# Shaping a nanobody interface against a Simkania polyketide cyclase

The starting design is a 117-residue nanobody (VHH) with no reliably predicted position on its target, a polyketide cyclase from Simkania. Every structure and outcome here comes from computed models of the complex, and none from measurement.

Target sequence: MSIFKWNSEFVVEVEMPLQRVWEYCLDFNNWAKGDKRIEYFSCDTKLDLGAQVKGKIKGRPTFVTILVTNFREYERLDTLTKAPFFKQETTFIIEEMSSEKTKLKQKVHVSSPFTLFMKGFYEKHVTTHKDLFLKGLNS

Starting nanobody: QVQLVESGGGLVQAGGSLRLSCAASGITFSRYGVAWYRQDPGKQRALVARIYISGATNYDDSVKGRFTISRDNAKNTVHLQMNSLKPEDTAVYYCNAGRPGSDEDYWGQGTQVTVSS

Computed backbone of the complex, before any changes:
């Protein structure tokens, strides 16, 4: 049957060295700023290809798991989040512009067997997370 | 006219060391990301080491702890110090200057490194 699919992308240039921007993206708690459903993210291993990042869900004994599916230090981080009836792929691409300026691109792809009535929910959710993520990066 | 010239290759016994150098003319290396690639016969070039404009470095797993990339802005050169060489390190090594997503993509002619048992 029909599959809901949604994509978003942003590109920003920040006045920060490559290393600072990279470290900010690797801290998954920065991704969850403003998401009241998640208490914290943690990872038992060093963050690298195949790492599993666990997000503690508020009020439940369960975790969401984010799998690192591509990892190229200082350049690219791809992740996959699977949940019942929900799949999200996130890509961060980082490009050095100068010693003090970095270009950051984020792509998000969401798929679900649910139909169009979920579209507005995801658009609001992703926009809110993007705004808070960028605000924290610039602080 | 942009030109990258590699030097320092040669024949060395296993366990030995070599220092590769890449000298640039026509560009200022301090404004570029610079990398060393290797090419095995019949294969595509593979990244060995990269030094970013900011000074961060990145290495292929097979060379971590043995190879060190460095930059000398005063001489407009980049170096690859190759220690504890193994026969598997035998390849043609190329210097590359550019940036991710940039149209600028400069390559040297390559220098042969041969490691004997």
């Amino acid at each position: 049957m029909s599959i809901f699919k949604w994509n978003s992308e942003f590109v920003v240039e920040v006045e920060m060295p490559l290393q600072r921007v990279w470290e900010y993206c690797l801290d998954f708690n920065n991704w969850a700023k403003g998401d009241k459903r998640i208490e914290y993210f943690s990872c038992d291993t060093k963050l690298d290809l195949g790492a599993q990042v666990k997000g503690k869900i508020k009020g439940r004994p369960t975790f969401v798991t984010i799998l690192v599916t591509n990892f190229r230090e200082y350049e690219r981080l791809d992740t996959l989040t699977k949940a019942p009836f929900f799949k999200q792929e996130t890509t961060f691409i980082i490009e050095e512009m100068s010693s003090e300026k970095t270009k950051l691109k984020q792509k998000v792809h969401v798929s679900s067997p649910f139909t169009l009535f979920m579209k507005g929910f995801y658009e609001k959710h992703v926009t809110t997370h993007k705004d808070l993520f960028l605000k924290g990066l610039n602080s | 006219q942009v030109q990258l010239v590699e030097s320092g290759g040669g024949l060395v016994q296993a366990g030995g060391s070599l220092r590769l150098s890449c000298a640039a003319s026509g560009i200022t290396f301090s404004r570029y990301g610079v990398a060393w690639y290797r090419q095995d016969p019949g294969k595509q070039r593979a990244l060995v080491a990269r030094i970013y404009i900011s000074g961060a470095t990145n290495y292929d797993d097979s060379v971590k702890g043995r190879f060190t990339i460095s930059r000398d802005n005063a001489k407009n050169t980049v170096h690859l110090q190759m220690n504890s060489l193994k026969p598997e390190d035998t390849a043609v090594y190329y210097c590359n200057a550019g940036r991710p997503g940039s149209d600028e993509d400069y390559w040297g002619q390559g220098t042969q490194v041969t490691v004997s048992s």

Residues are numbered sequentially along each chain, without an antibody numbering scheme. Each trial mutates the working design, the best one so far.

## The CDR loops

Trial 1 makes P100Y in CDR3, where the proline has no assignable contacts. The variant ranks worse and is dropped. Its placement is also uncertain, so there are no contacts to explain the result.

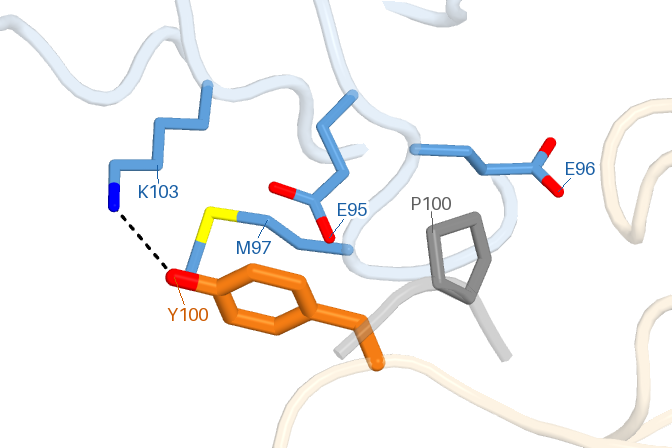
P100Y near target E95, E96, M97 and K103, with the old binder laid onto the new pose, the old side chain gray, the new one orange and target residues blue. These views use one predicted model apiece and draw its polar contacts as dashes; the text goes by what most predictions agree on, which may be fewer bonds.

Trial 2 makes N58S in CDR2, again at a residue with no known partner. The modelled interface improves, and N58S enters the working design. The nanobody now has a defined pose, with S58 just grazing target E73 and Y74. So light a contact suggests that the shorter side chain may simply be easier to fit beside this target loop.

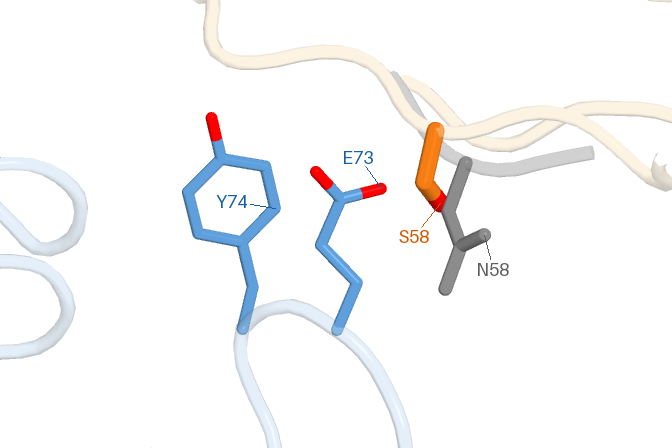
N58S beside target E73 and Y74.

Trial 3 makes G33I in CDR1, replacing a glycine that has no consistent contact with the target. It comes out ahead in the prediction and is kept. I33 only brushes target E96, so the benefit may be internal: a β-branched residue restricts a backbone that glycine leaves flexible.

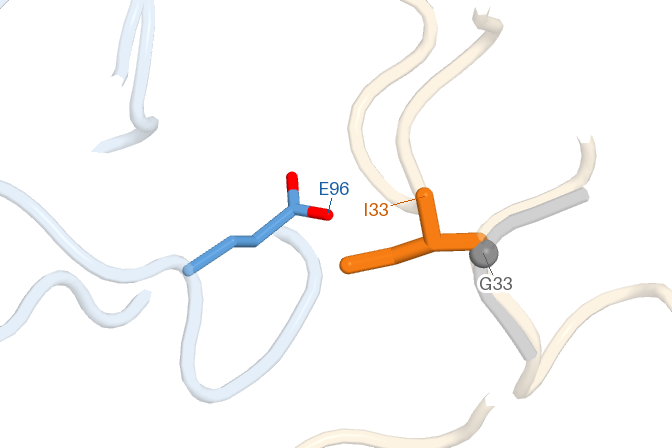
G33I beside target E96.

Trial 4 makes I33L, exchanging the isoleucine that brushes target E96 for its isomer. The calculation disfavors it, and I33 stays. Leucine makes the same faint contact, which leaves the difference unexplained, though branching close to the backbone may suit this position better.

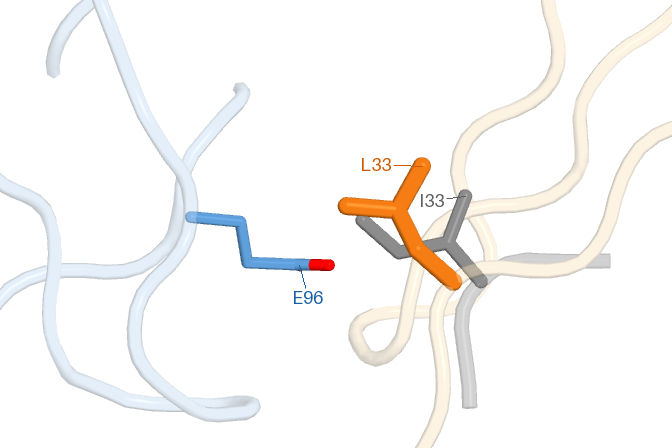
I33L beside target E96.

## CDR3 and CDR2 along the target strand at E95 to S98

Trial 5 combines G98L and P100Y in CDR3. Binder G98 has no lasting target contact, while P100 rests against target E96 and M97. The pair ranks far better, and both mutations are carried forward. Y100 lies against target E95 and M97, whereas L98 finds no steady partner. The ring may offer the strand a broader surface, and leucine may shape the loop. Neither can take the credit alone, particularly as P100Y by itself was disfavored in the starting design.

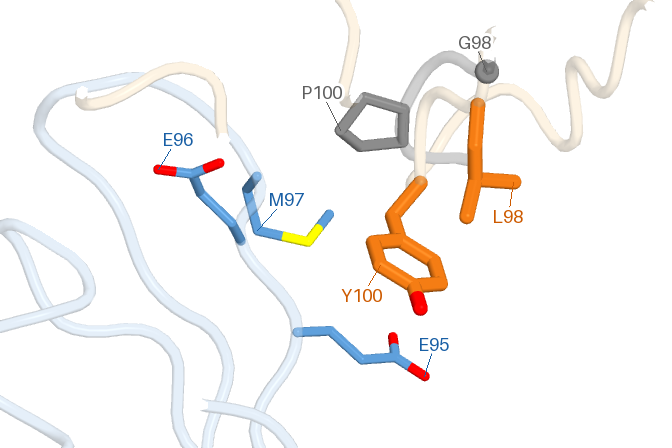
G98L and P100Y with target E95, E96 and M97.

Trial 6 combines S54L in CDR2 with Y100E. Binder S54 hydrogen-bonds to target E96, partly through backbone, and Y100 lies against target E95 and M97. The modelled interface deteriorates sharply, and neither mutation is kept. The variant has no dependable pose. Leucine removes a hydroxyl and glutamate brings negative charge to an acidic strand, so either or both could be responsible.

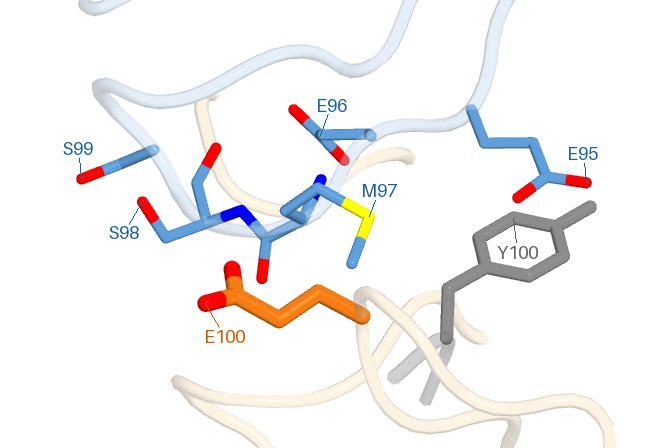
Y100E near target E95, E96, M97, S98 and S99, with the variant laid onto the earlier pose.

Trial 7 makes Y100N, removing the ring that meets target E95 and M97. It ranks worse, so tyrosine remains. N100 hydrogen-bonds to the backbone of target E96 and still touches M97, but no longer E95. In this background, the new bond apparently does not make up for the lost packing.

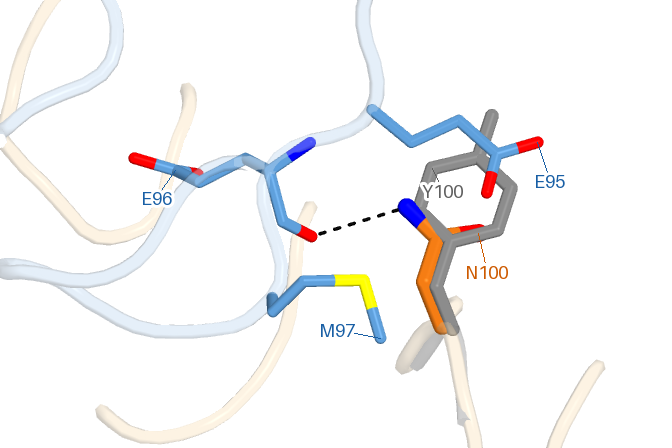
Y100N with target E95, E96 and M97.

Trial 8 makes I53Y in CDR2. The isoleucine forms a backbone hydrogen bond with target E96 and nestles against E96, S98 and S99. The variant falls far behind in the prediction and is discarded. It cannot be placed with confidence. A plausible reason is that the larger ring does not fit where the chains approach so closely, and disrupts the backbone bond.

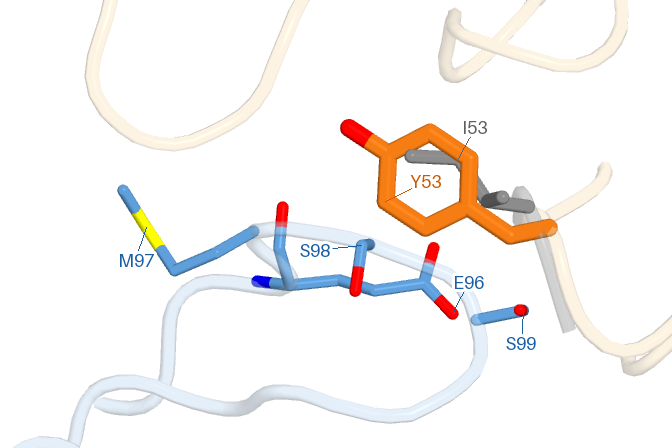
I53Y near target E96, M97, S98 and S99, with the variant laid onto the earlier pose.

## CDR2 around target Y74 and E75

Trial 9 makes A56P in CDR2, where alanine sits against target Y74. The calculation favors it, and P56 joins the working design. Proline keeps the Y74 contact, and binder S54 gains one with target S99. The proline ring probably holds the CDR2 turn in a shape that suits this surface.

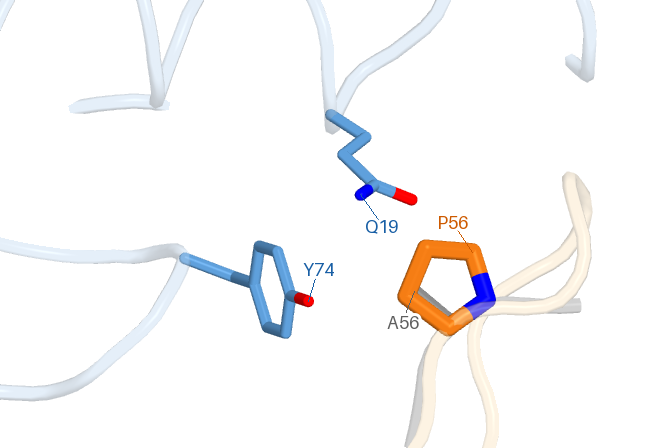
A56P with target Q19 and Y74.

Trial 10 pairs Y52I in CDR2 with G101R in CDR3. Binder Y52 lies against target L18, Y74, E75 and E96 and hydrogen-bonds to E75, while G101 only skims target M97. The pair ranks far worse and is set aside. No reliable pose remains. Losing the well-connected tyrosine is the likelier cause, but this trial cannot separate the mutations.

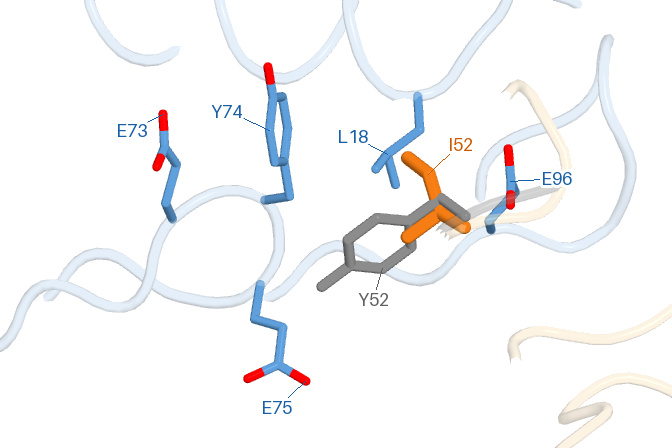
Y52I with target L18, E73, Y74, E75 and E96.

Trial 11 pairs I33L with R50S in CDR2. Binder I33 lightly touches target E96, and R50 forms a salt bridge with target E75. The calculation strongly disfavors the combination, and the working design is unchanged. The nanobody's position becomes uncertain. Serine cannot replace the salt bridge, which may explain why the drop exceeds that of I33L alone in an earlier background, although R50S is not isolated here.

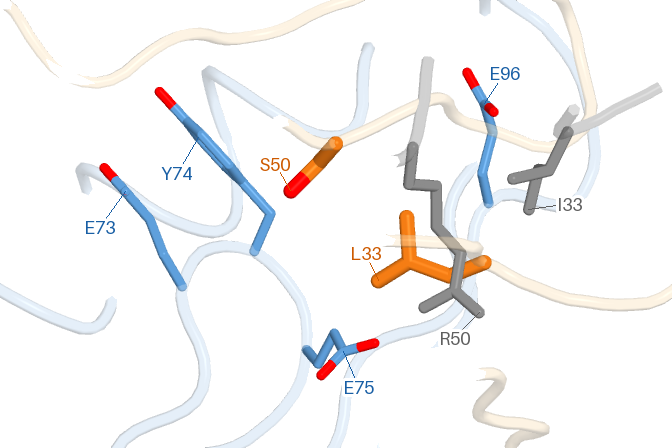
I33L and R50S with target E73, Y74, E75 and E96.

Trial 12 makes P56S, replacing the proline that leans on target Y74. It comes out far behind, so P56 is retained. The model no longer settles on a pose. Serine is more polar than either alanine or proline and lacks the ring's constraint, so it may both loosen the turn and pack poorly against Y74.

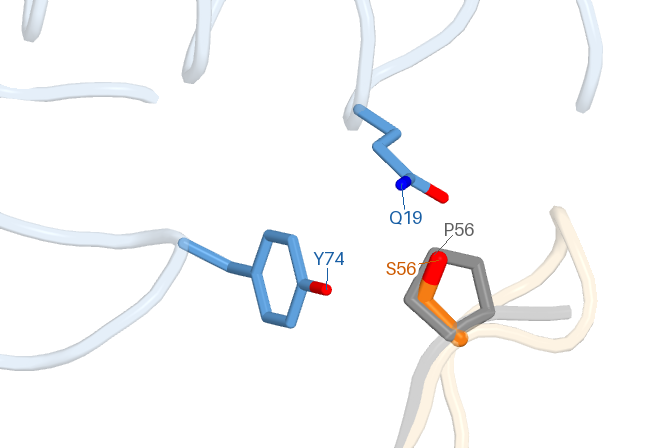
P56S near target Q19 and Y74, with the variant laid onto the earlier pose.

## Side chains facing target E75 and E95 to M97

Trial 13 repeats Y100N, now with P56 present and the tyrosine still against target E95 and M97. The ranking is essentially unchanged, and Y100 stays. This time N100 touches both E95 and M97 while hydrogen-bonding to the E96 backbone, but binder Y52 loses its packing against target E75. These changes may offset each other. The contrast with trial 7 shows that a mutation's effect can depend on its background.

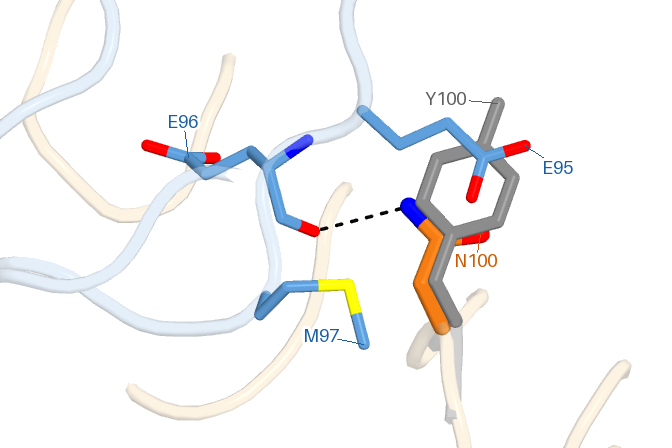
Y100N with target E95, E96 and M97.

Trial 14 makes Y52I alone, replacing the tyrosine that contacts target L18, Y74, E75 and E96. The modelled interface deteriorates severely, and the mutation is dropped. The pose is again undefined, so Y52I is enough to produce a loss like that of trial 10. Isoleucine is hydrophobic, but the site seems to need the broad ring, its hydroxyl bond to E75, or both.

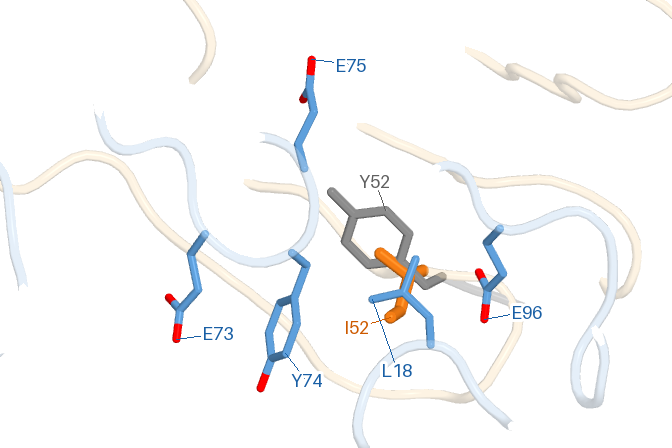
Y52I with target L18, E73, Y74, E75 and E96.

Trial 15 makes G101R alone, at the glycine that skims target M97. It ranks worse and is not adopted. R101 finds no stable partner, and binder Y52 stops packing against target E75. Positive charge seems to offer little without a carboxylate to pair with, even on an acidic surface, and the loop may prefer glycine's flexibility.

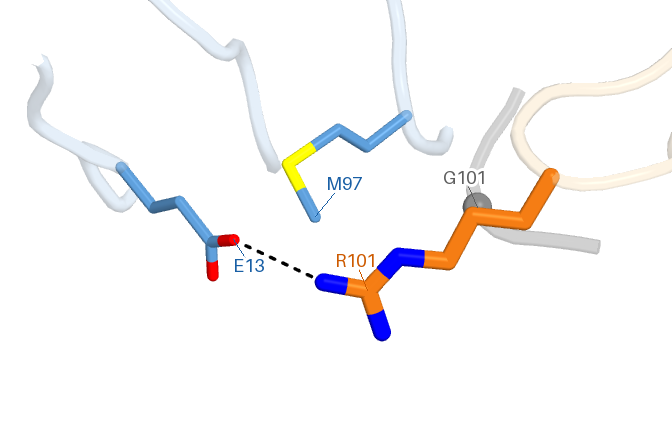
G101R with target E13 and M97.

Trial 16 makes Y100R, at the tyrosine lying on target E95 and M97. It comes out about level with the working design, which keeps Y100. R100 preserves that packing and adds salt bridges to target E75 and E95. The cost of desolvating the charges and ordering a flexible side chain may cancel their benefit.

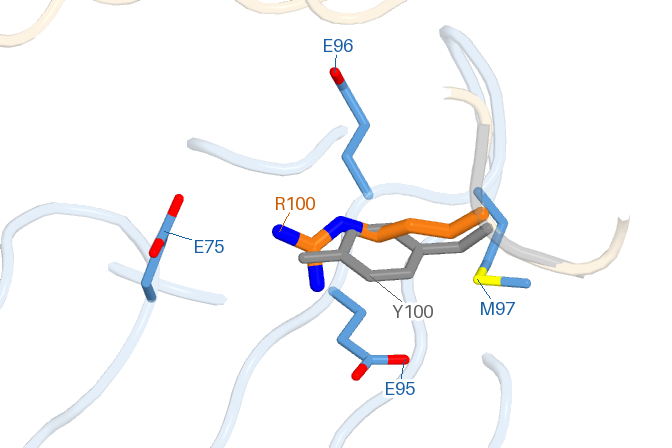
Y100R with target E75, E95, E96 and M97.

Trial 17 makes Y52H, putting a smaller ring where tyrosine meets target L18, Y74, E75 and E96. It is strongly disfavored by the calculation, and Y52 stays. H52 still touches L18, E75 and E96, but loses the Y74 contact and the hydrogen bond to E75. Elsewhere, binder P56 gains contact with target L18, and binder S58 hydrogen-bonds to target E75. These gains apparently cannot replace what tyrosine's longer reach and hydroxyl provide.

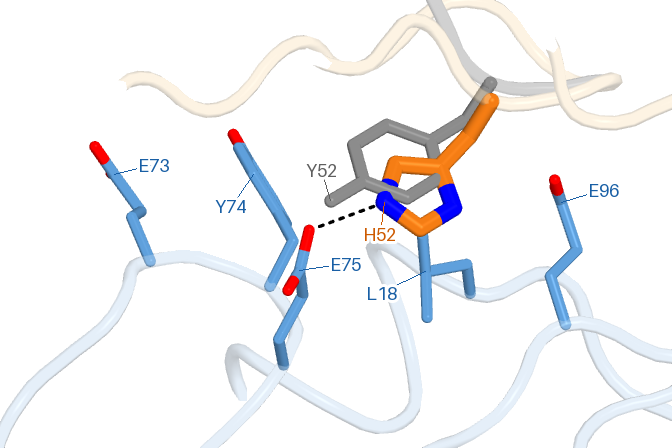
Y52H with target L18, E73, Y74, E75 and E96.

## The whole interface

The best design is the one from trial 9, carrying G33I, A56P, N58S, G98L and P100Y. It ranks far better than the starting design, and its interface is predicted with confidence.

Final nanobody: QVQLVESGGGLVQAGGSLRLSCAASGITFSRYIVAWYRQDPGKQRALVARIYISGPTSYDDSVKGRFTISRDNAKNTVHLQMNSLKPEDTAVYYCNALRYGSDEDYWGQGTQVTVSS

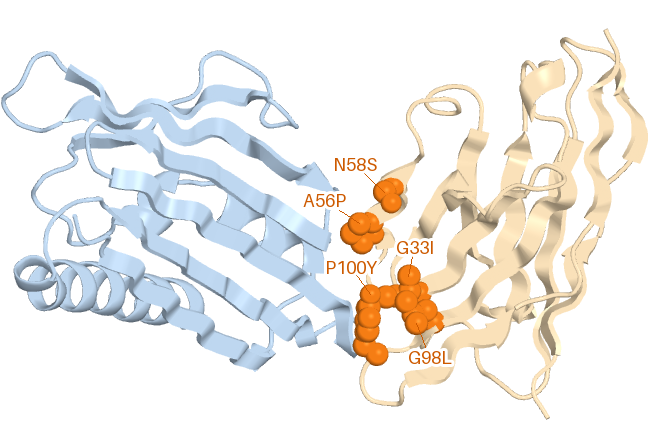
The final complex, with the target pale blue, the binder pale orange and side chains that differ from the start as orange spheres.

The predictions favor a binder that uses CDR2 to engage the target's strand glutamates E75 and E96 while covering nearby L18 and Y74. The clearest preference is tyrosine at binder position 52, which combines broad packing with a hydrogen bond to E75. Isoleucine at 53 fits closely against the target strand, and proline is the favored residue at 56, against target Y74. Binder R50 supplies a salt bridge to E75 and S54 hydrogen-bonds to E96, though each is tested only alongside another mutation.

In CDR3, the predictions favor a side chain at 100 that lies against both target E95 and M97. Tyrosine does this, and arginine and asparagine do about as well in the final background. At the binder's margins, isoleucine at 33 and serine at 58 are favored despite minimal contact, while L98 is supported only together with Y100.

The calculations argue against isoleucine or histidine at binder position 52, a bulky tyrosine at 53, serine at 56, leucine at 33 and arginine at 101. With less certainty, since the evidence comes from paired mutations, they also argue against removing the polar groups at 50 and 54 or placing a negative charge at 100, beside the target's glutamates.